The target is a phage integrase SAM-like domain-containing protein from Bacteroides.

Target sequence: MKHTFKINFYLKRSVIRKNGKMPVVMRIIINGERTDVHLPIDVCSSMWSAEFGRASGKTDEARQVNAFLEQVHATLFTYYRQSLVEGIIVTAKGLKQRFVRLGVQPQTLLSIFRKHNDDAYLMAKSEGISMSTYKKYDLAFRRIEQFIVKQGKTDIQLCHLDMCFINDYELFLRTDCNIGINMAAKMLENPV

Starting minibinder sequence: MKELEEKIKKFKESGSKEEFGKPIIAVATHLQLHPDEGSFEYIDALIELLDLWIERKEKEAKQ

Structure prediction before any mutation:
């Protein structure tokens, strides 16, 4: 019996981010059936090889993109192999649904950070970490949240966590926060 | 995580903008791929990277 499994990656050129990057799409092909999965990673067109379906060049960014794509491919192949061993009929749509359920969904910074901080709080209450360590996490979260809200957003996708974000955040802290945070520190009971 | 720590070390040694971007991408990639796993080391690394960048920019502003 013929069993074909193929993964291709390509750029969705109809979508261009502020920084000129384009999202990567994964195409799953199983026994002639195909489906597409939008991946939460963006790549510059100039850094992409359509022939190889990979980032090109020797930069660390290109290597990180390719490491991500290789891990995605390996994950899909593992699901495919498991289904064959179990005697389950494998379709491209079925594999996509399993992959999307398990971790392809776009992750956002504040949602992950809040989950981390909720766990850290429980660990601090049980003395697994210090309360001072938790307060460090809580302060970082509140500052980042304030910055994102000031931009008129509720969160950002992790693929938008780049140097542009970091530079804008540092500027935000220097201009908007150093007085506002210090205003919470009171001179003789002046909380307002 | 071992590779992330190495990238952070290289940034601390060089101070270059290029070396800072590498660990940021590594953190984002890991968090995206493993949203259900514990993330303490990666959130710690993110906070450390932000603090390092802020310190660098403060030194530049004082010059």
């Amino acid at each position: 019996m013929k069993h074909t499994f193929k993964i291709n990656f390509y750029l969705k050129r109809s979508v261009i981010r502020k920084n000129g990057k384009m999202p990567v799409v994964m195409r799953i092909i199983i026994n002639g059936e195909r489906t597409d999965v939008h991946l939460p990673i963006d790549v510059c067109s100039s850094m992409w090889s359509a022939e190889f379906g990979r980032a090109s060049g020797k930069t660390d960014e290109a290597r990180q993109v390719n490491a991500f794509l290789e891990q995605v491919h390996a994950t899909l192949f593992t699901y495919y192999r498991q289904s064959l061993v179990e005697g389950i009929i494998v379709t491209a749509k079925g594999l996509k649904q399993r992959f999307v359920r398990l971790g392809v969904q776009p992750q956002t910074l504040l949602s992950i950070f809040r989950k981390h901080n909720d766990d850290a709080y429980l660990m601090a209450k049980s003395e697994g970490i210090s309360m001072s360590t938790y307060k460090k996490y809580d302060l970082a979260f509140r500052r980042i949240e304030q910055f994102i809200v000031k931009q008129g957003k509720t969160d950002i996708q992790l693929c938008h966590l780049d140097m542009c974000f970091i530079n804008d955040y540092e500027l935000f802290l220097r201009t908007d926060c150093n007085i506002g945070i210090n205003m919470a520190a009171k001179m003789l009971e002046n909380p307002v | 995580m071992k590779e992330l720590e190495e990238k952070i070390k290289k940034f601390k040694e060089s101070g270059s903008k290029e070396e800072f971007g590498k660990p940021i991408i590594a953190v984002a990639t890991h968090l995206q791929l493993h949203p259900d796993e514990g993330s303490f080391e990666y959130i710690d690394a993110l906070i450390e990277l932000l603090d390092l960048w802020i310190e660098r920019k403060e030194k530049e502003a004082k010059q």

All structures and effects described here are model predictions, untested by experiment.

## Variant 1

What follows from glutamine in place of the binder's His34 and tyrosine in place of Leu50? In the template (the best design so far), His34 grazes the target's Gln71, and Leu50 rests against its Ile166 and Tyr169.

Predicted binding is greatly reduced, and no reliable pose emerges. Tyrosine may be too bulky for the leucine's site, though either mutation could be responsible.

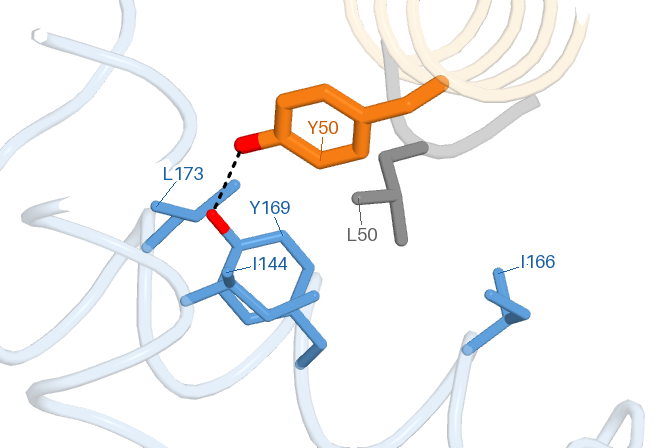
Tyrosine (orange) in place of Leu50 (gray), with target Ile144, Ile166, Tyr169 and Leu173 (blue). Dashes in these pictures mark polar contacts in a single prediction; the description keeps to bonds found in a majority of the models.

## Variant 2

How does the binder fare with tryptophan in place of Ile43 and threonine in place of Trp53? Ile43 meets the target's Phe113 and His116; Trp53 covers its Met163, Ile166 and Glu170 and hydrogen-bonds to Asn167.

It is predicted to bind far more weakly, with no dependable placement. One mutation may crowd its site while the other strips away a broad contact.

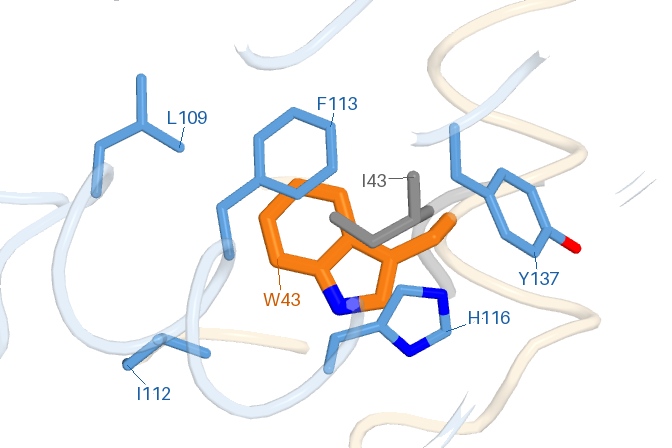
Tryptophan in place of Ile43, with target Phe113, His116 and Tyr137.

## Variant 3

What about tyrosine in place of Pro35 and asparagine in place of Phe40? The loop proline touches the target's Gln107, and Phe40 lies against its His116, Ala120, Met123 and Tyr137.

The pair is expected to hurt badly, leaving the pose uncertain. Small, polar asparagine probably cannot cover the ring's largely nonpolar patch, and losing proline may loosen the loop.

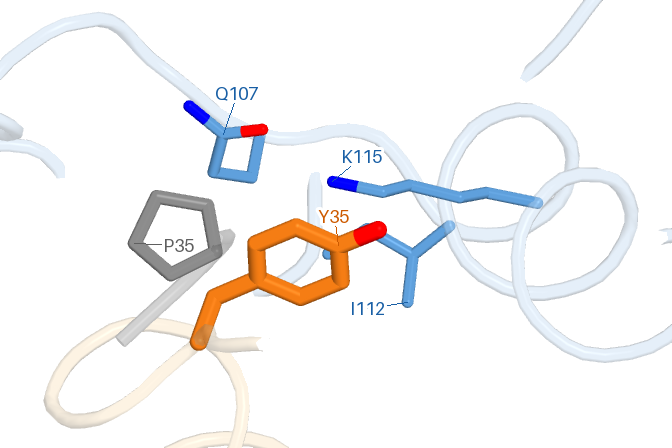
Tyrosine in place of Pro35, overlaid on the template's pose, with target Gln107, Ile112 and Lys115.

## Variant 4

What is the effect of valine in place of Pro35 and phenylalanine in place of Ile47? Pro35 adjoins the target's Gln107, while Ile47 nestles among its Phe113, Tyr137 and Ala140.

Predicted binding falls sharply, and the model cannot settle on a complex. The ring may overfill the isoleucine's pocket, or the loop may depend on proline.

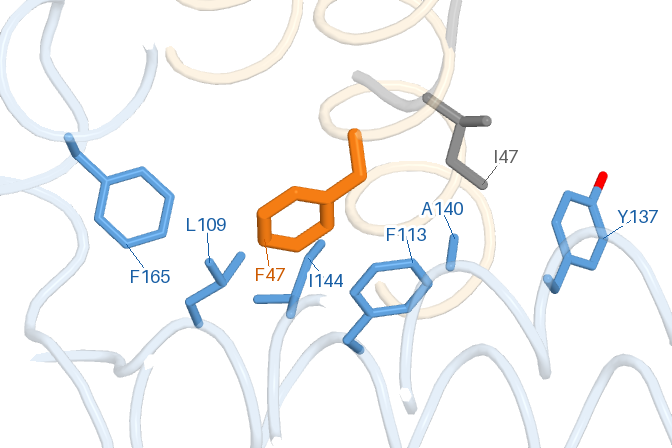
Phenylalanine in place of Ile47, overlaid on the template's pose, with target Phe113, Tyr137 and Ala140.

## Variant 5

What happens with glutamate in place of Leu33, asparagine in place of Asp36 and arginine in place of Ser39? Leu33 contacts the target's Gln71 and Val72, Asp36 brushes its Lys115, and Ser39 skims its His116.

Predicted binding is essentially unchanged. In a shifted pose, Arg39 reaches the target's Ile112 and Lys115 and forms a salt bridge with Asp119, while Glu33 and Asn36 make no lasting contact. Gains and losses may cancel.

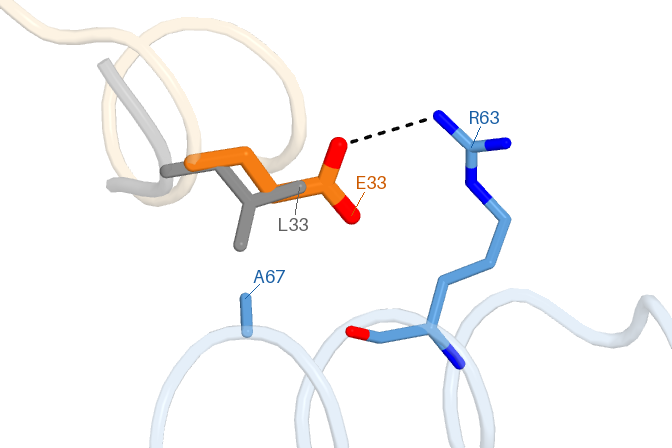
Glutamate in place of Leu33, the template overlaid on the new pose, with target Arg63 and Ala67.

## Variant 6

How does arginine in place of Ser39 fare alongside asparagine in place of Asp51? Ser39 only skims the target's His116, and Asp51 has no stable partner.

This variant is predicted to bind more tightly and becomes the template. The pose shifts, and Asn51 meets the target's Ala184 and Met187. Arg39 lies along the target's Ile112, Lys115 and His116, pairing with Asp119. That salt bridge plausibly offsets the like charge of Lys115, but neither mutation is tested alone.

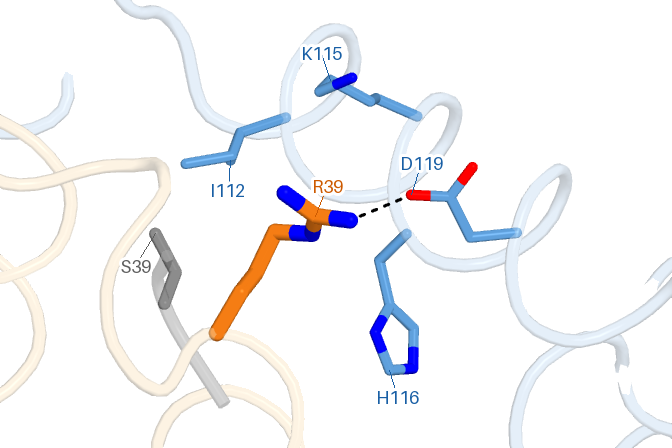
Arginine in place of Ser39, with target Ile112, Lys115, His116 and Asp119.

## Variant 7

What comes of isoleucine in place of Lys17 and phenylalanine in place of Leu31? Lys17 lightly touches the target's Met163, and Leu31 leans on its Ile112.

Predicted binding is much reduced, with no trustworthy pose. Phenylalanine may fit poorly where leucine sits, although losing the lysine could also matter.

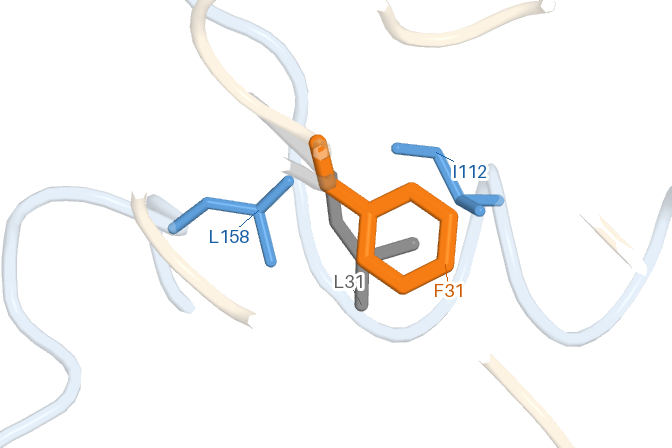
Phenylalanine in place of Leu31, with target Ile112 and Leu158.

## Variant 8

And valine in place of Leu31, with lysine in place of Pro35? The original residues contact the target's Ile112 and Gln107, respectively.

The variant is predicted to bind far more weakly and cannot be placed reliably. Valine may fall short of the target's Ile112. Every replacement of Pro35 so far accompanies a steep decline, suggesting that its rigidity matters, though a second mutation is always present.

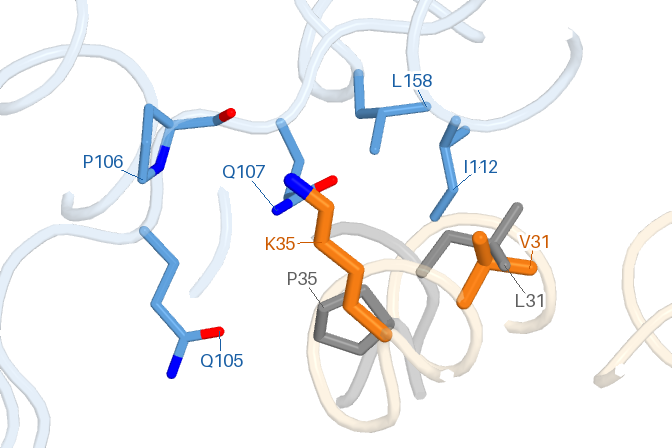
Valine in place of Leu31 and lysine in place of Pro35, overlaid on the template's pose, with target Gln107, Ile112 and Leu158.

## Variant 9

What results from valine in place of Ile24, asparagine in place of Leu33 and aspartate in place of Asn51? Ile24 touches the target's Leu161, Asp162 and Ile166, Leu33 its Tyr79, and Asn51 its Ala184 and Met187.

These mutations are expected to hurt greatly. The pose moves: Val24 loses the target's Asp162, Asn33 only grazes its Ala67 and Gln71, and Asp51 finds no steady partner. Thinner packing at all three positions is a plausible cause.

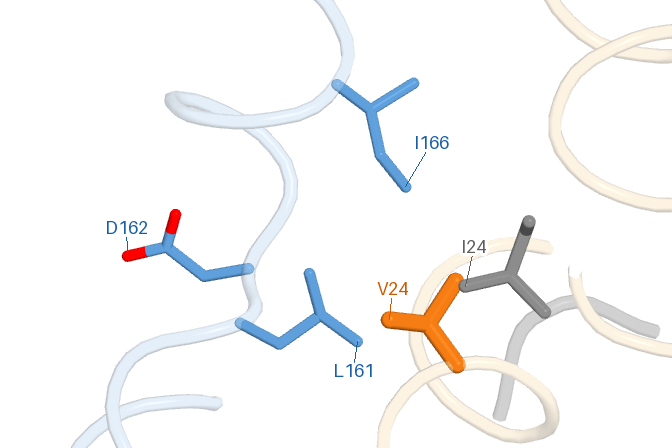
Valine in place of Ile24, with target Leu161, Asp162 and Ile166.

## Variant 10

How do isoleucine in place of Trp53 and aspartate in place of Glu55 affect the binder? Trp53 spans the target's Met163, Ile166, Asn167 and Glu170, hydrogen-bonding to Asn167; Glu55 brushes its Ile181.

Predicted binding drops steeply. In an altered pose, Ile53 retains only the target's Glu170, and Asp55 has no regular contact. As with threonine earlier, a smaller side chain probably cannot replace tryptophan's broad ring.

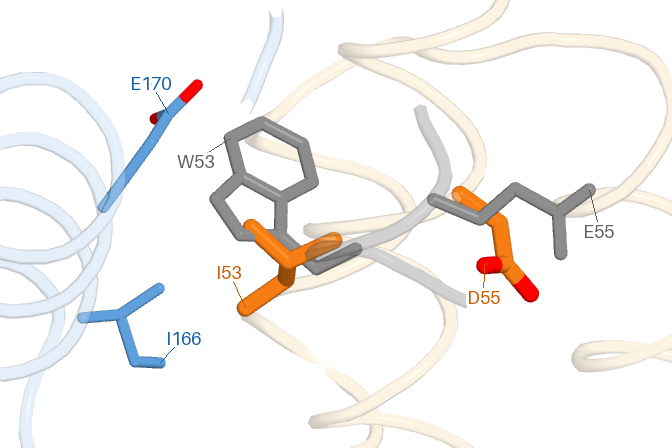
Isoleucine in place of Trp53 and aspartate in place of Glu55, the template overlaid on the new pose, with target Ile166 and Glu170.

## Variant 11

What do tryptophan in place of Phe40 and phenylalanine in place of Leu46 do? Phe40 lies against the target's His116, Asp119, Ala120, Met123 and Tyr137, and Leu46 against its Leu161.

Predicted binding is improved, and both mutations enter the template. Trp40 keeps the old contacts and adds the target's Ile129, while Phe46 adds its Leu109 and Phe113. The larger rings likely fill spare nonpolar space, though their shares cannot be separated.

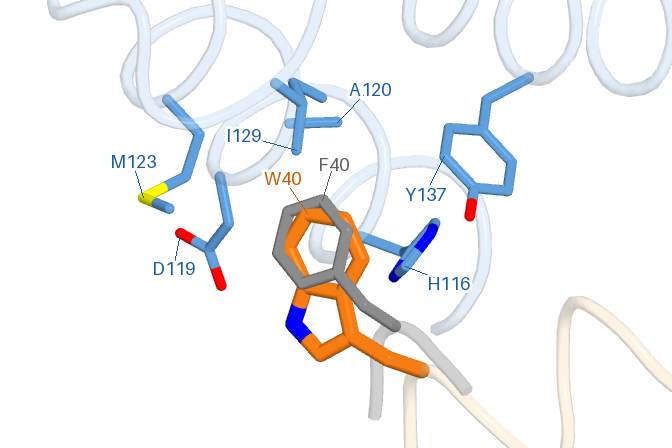
Tryptophan in place of Phe40, with target His116, Ala120, Met123, Ile129 and Tyr137.

## Variant 12

What about glutamate in place of Leu33, asparagine in place of Asp36 and glutamate in place of Lys59? Leu33 now skims the target's Thr78 and Tyr79, Asp36 grazes its Lys115, and Lys59 has no steady partner.

The variant is predicted to bind more weakly. Yet Glu33 contacts the target's Tyr79 and Leu102 and forms a salt bridge with Arg98, while the other two positions behave as before. These contacts do not explain the decline.

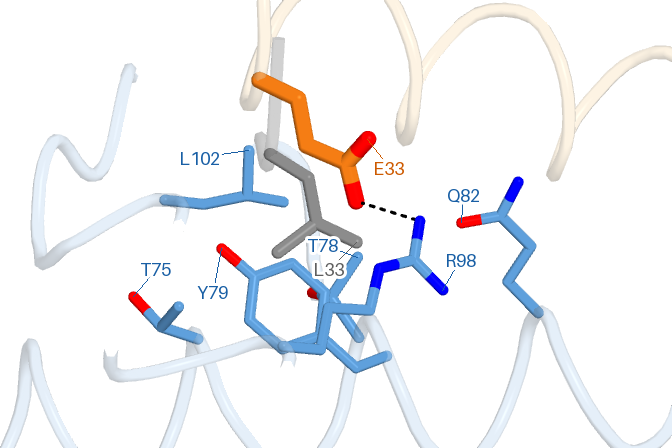
Glutamate in place of Leu33, with target Tyr79, Arg98 and Leu102.

## Variant 13

What follows from threonine in place of Asp44 and proline in place of Ile54? Asp44 forms a salt bridge with the target's Lys136 and a hydrogen bond with its Tyr137; Ile54 rests on its Glu170 and Leu173.

Predicted binding is strongly reduced. Thr44 still touches the target's Tyr137 but loses both polar links, and Pro54 makes only glancing contacts. Proline lacks a backbone amide hydrogen, so it probably also distorts the binder's third helix.

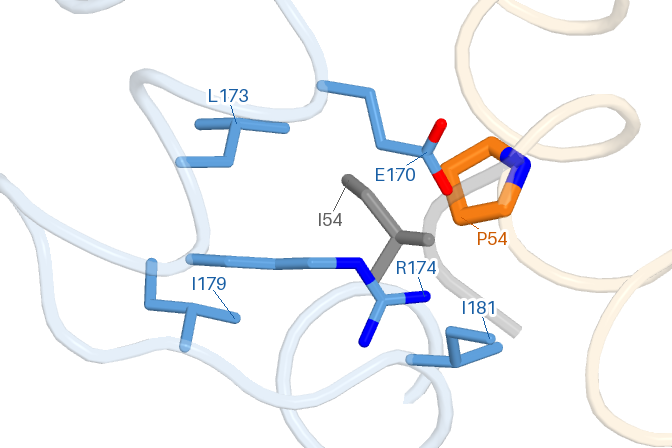
Proline in place of Ile54, with target Glu170, Leu173, Arg174 and Ile181.

## Variant 14

How does the binder respond to glycine in place of Ala28, methionine in place of Ile43 and leucine in place of Ile54? Ala28 contacts the target's Leu158 and Leu161, Ile43 its Phe113, His116 and Tyr137, and Ile54 its Glu170 and Leu173.

Together they are expected to help, and all three join the template. The pose shifts: Gly28 makes only faint contact, Met43 keeps the target's Phe113 and His116, and Leu54 meets its Arg143 and Leu173. The binder's Lys17 gains a hydrogen bond to the target's Asn167 and a salt bridge with Glu170. This reseating may explain the gain, as may methionine and leucine suiting a helix better than isoleucine.

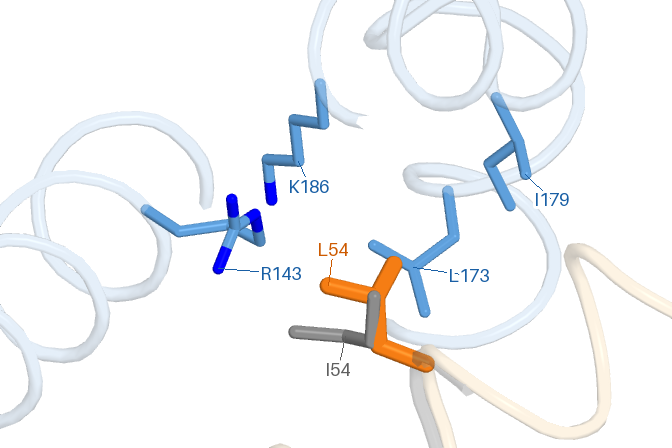
Leucine in place of Ile54, the previous template overlaid on the new pose, with target Arg143 and Leu173.

## Variant 15

What happens with arginine in place of Lys22, glutamate in place of Leu33 and asparagine in place of Asp36? Of the original three, only Leu33 reaches the target, brushing its Leu102.

The variant is predicted to bind much more weakly. None of the new residues holds a steady contact, and so small a change at the interface leaves the large drop unexplained.

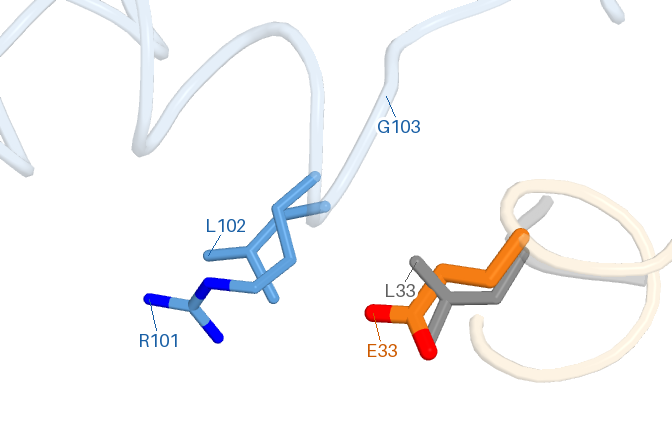
Glutamate in place of Leu33, with target Arg101, Leu102 and Gly103.

## Variant 16

What is the effect of valine in place of Ile24 and proline in place of Leu54? Ile24 sits against the target's Ile166, and Leu54 against its Arg143 and Leu173.

Predicted binding suffers greatly. As the pose shifts, Val24 adds the target's Leu161 and Asp162, but Pro54 loses its Arg143, and the binder's Lys17 loses its polar links. Helix distortion by proline is again a likely contributor.

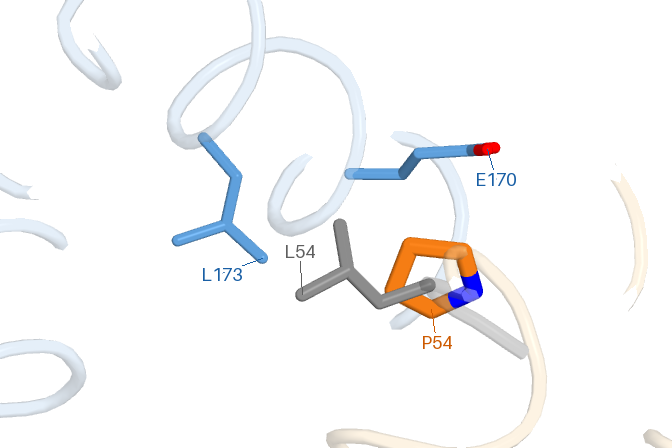
Proline in place of Leu54, the template overlaid on the new pose, with target Glu170 and Leu173.

## Variant 17

What comes of threonine in place of Asp44 and proline in place of Leu54? Asp44 hydrogen-bonds to the target's Tyr137, and Leu54 contacts its Arg143 and Leu173.

The pair is expected to hurt severely. Thr44 touches the target's Tyr137 without the hydrogen bond, Pro54 only grazes its Glu170, and the binder's Lys17 again loses its links in a shifted pose. Proline is suspect, but is never tested alone.

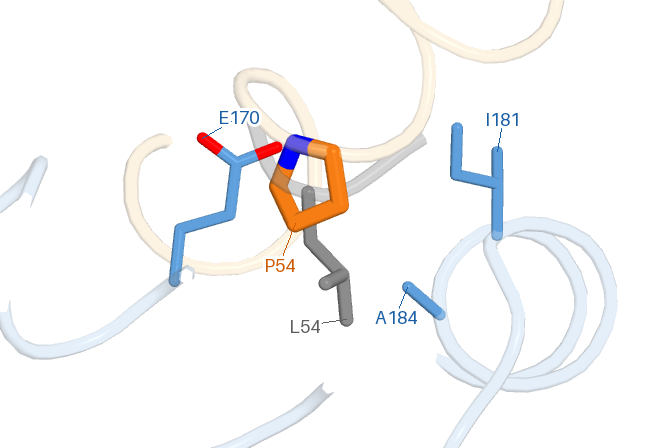
Proline in place of Leu54, the template overlaid on the new pose, with target Glu170, Ile181 and Ala184.

## What the predictions favor

Variant 14 is the best overall, with a confidently modelled interface and far tighter predicted binding than the starting design. It carries the mutations Gly28, Arg39, Trp40, Met43, Phe46, Asn51 and Leu54.

Final sequence: MKELEEKIKKFKESGSKEEFGKPIIAVGTHLQLHPDEGRWEYMDAFIELLNLWLERKEKEAKQ

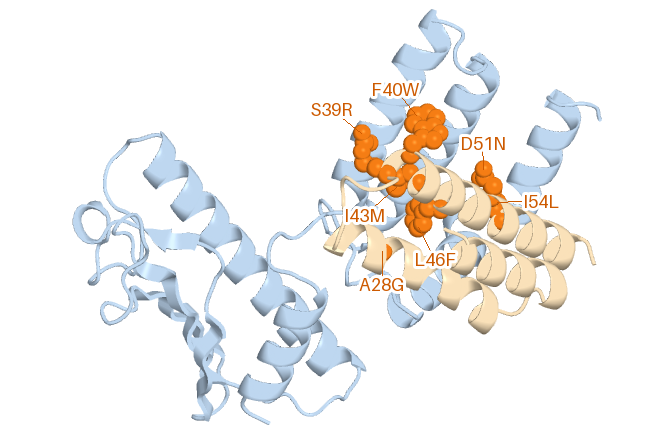
The final complex, with the target pale blue, the binder pale orange and the side chains that differ from the start as orange spheres.

The binder's third helix carries most of the interface. The predictions favor large aromatics at position 40, against the target's Met123, Ile129 and Tyr137; at 46, against its Leu109, Phe113 and Leu161; and at 53, against its Tyr169 and Glu170. Medium-sized, nonaromatic hydrophobic side chains suit positions 43, 47, 50 and 54, along the target's Phe113, Tyr137, Ile144 and Leu173. In the second helix, Phe20 and Ile24 cover the target's Ile166, and Leu31 its Ile112.

Polar links complete the fit: binder Arg39 with target Asp119, binder Asp44 with target Tyr137, binder Lys17 and Lys57 with target Glu170, and binder Gln32 with the backbone of target Gln107.

Because mutations always come in groups, the warnings are inferences. The predictions argue against aromatic rings at binder positions 31, 43, 47 and 50, smaller side chains at 24, 31, 40 and 53, polar replacements for Leu33, threonine at 44, removing the loop's Pro35, and putting proline into the helix at 54.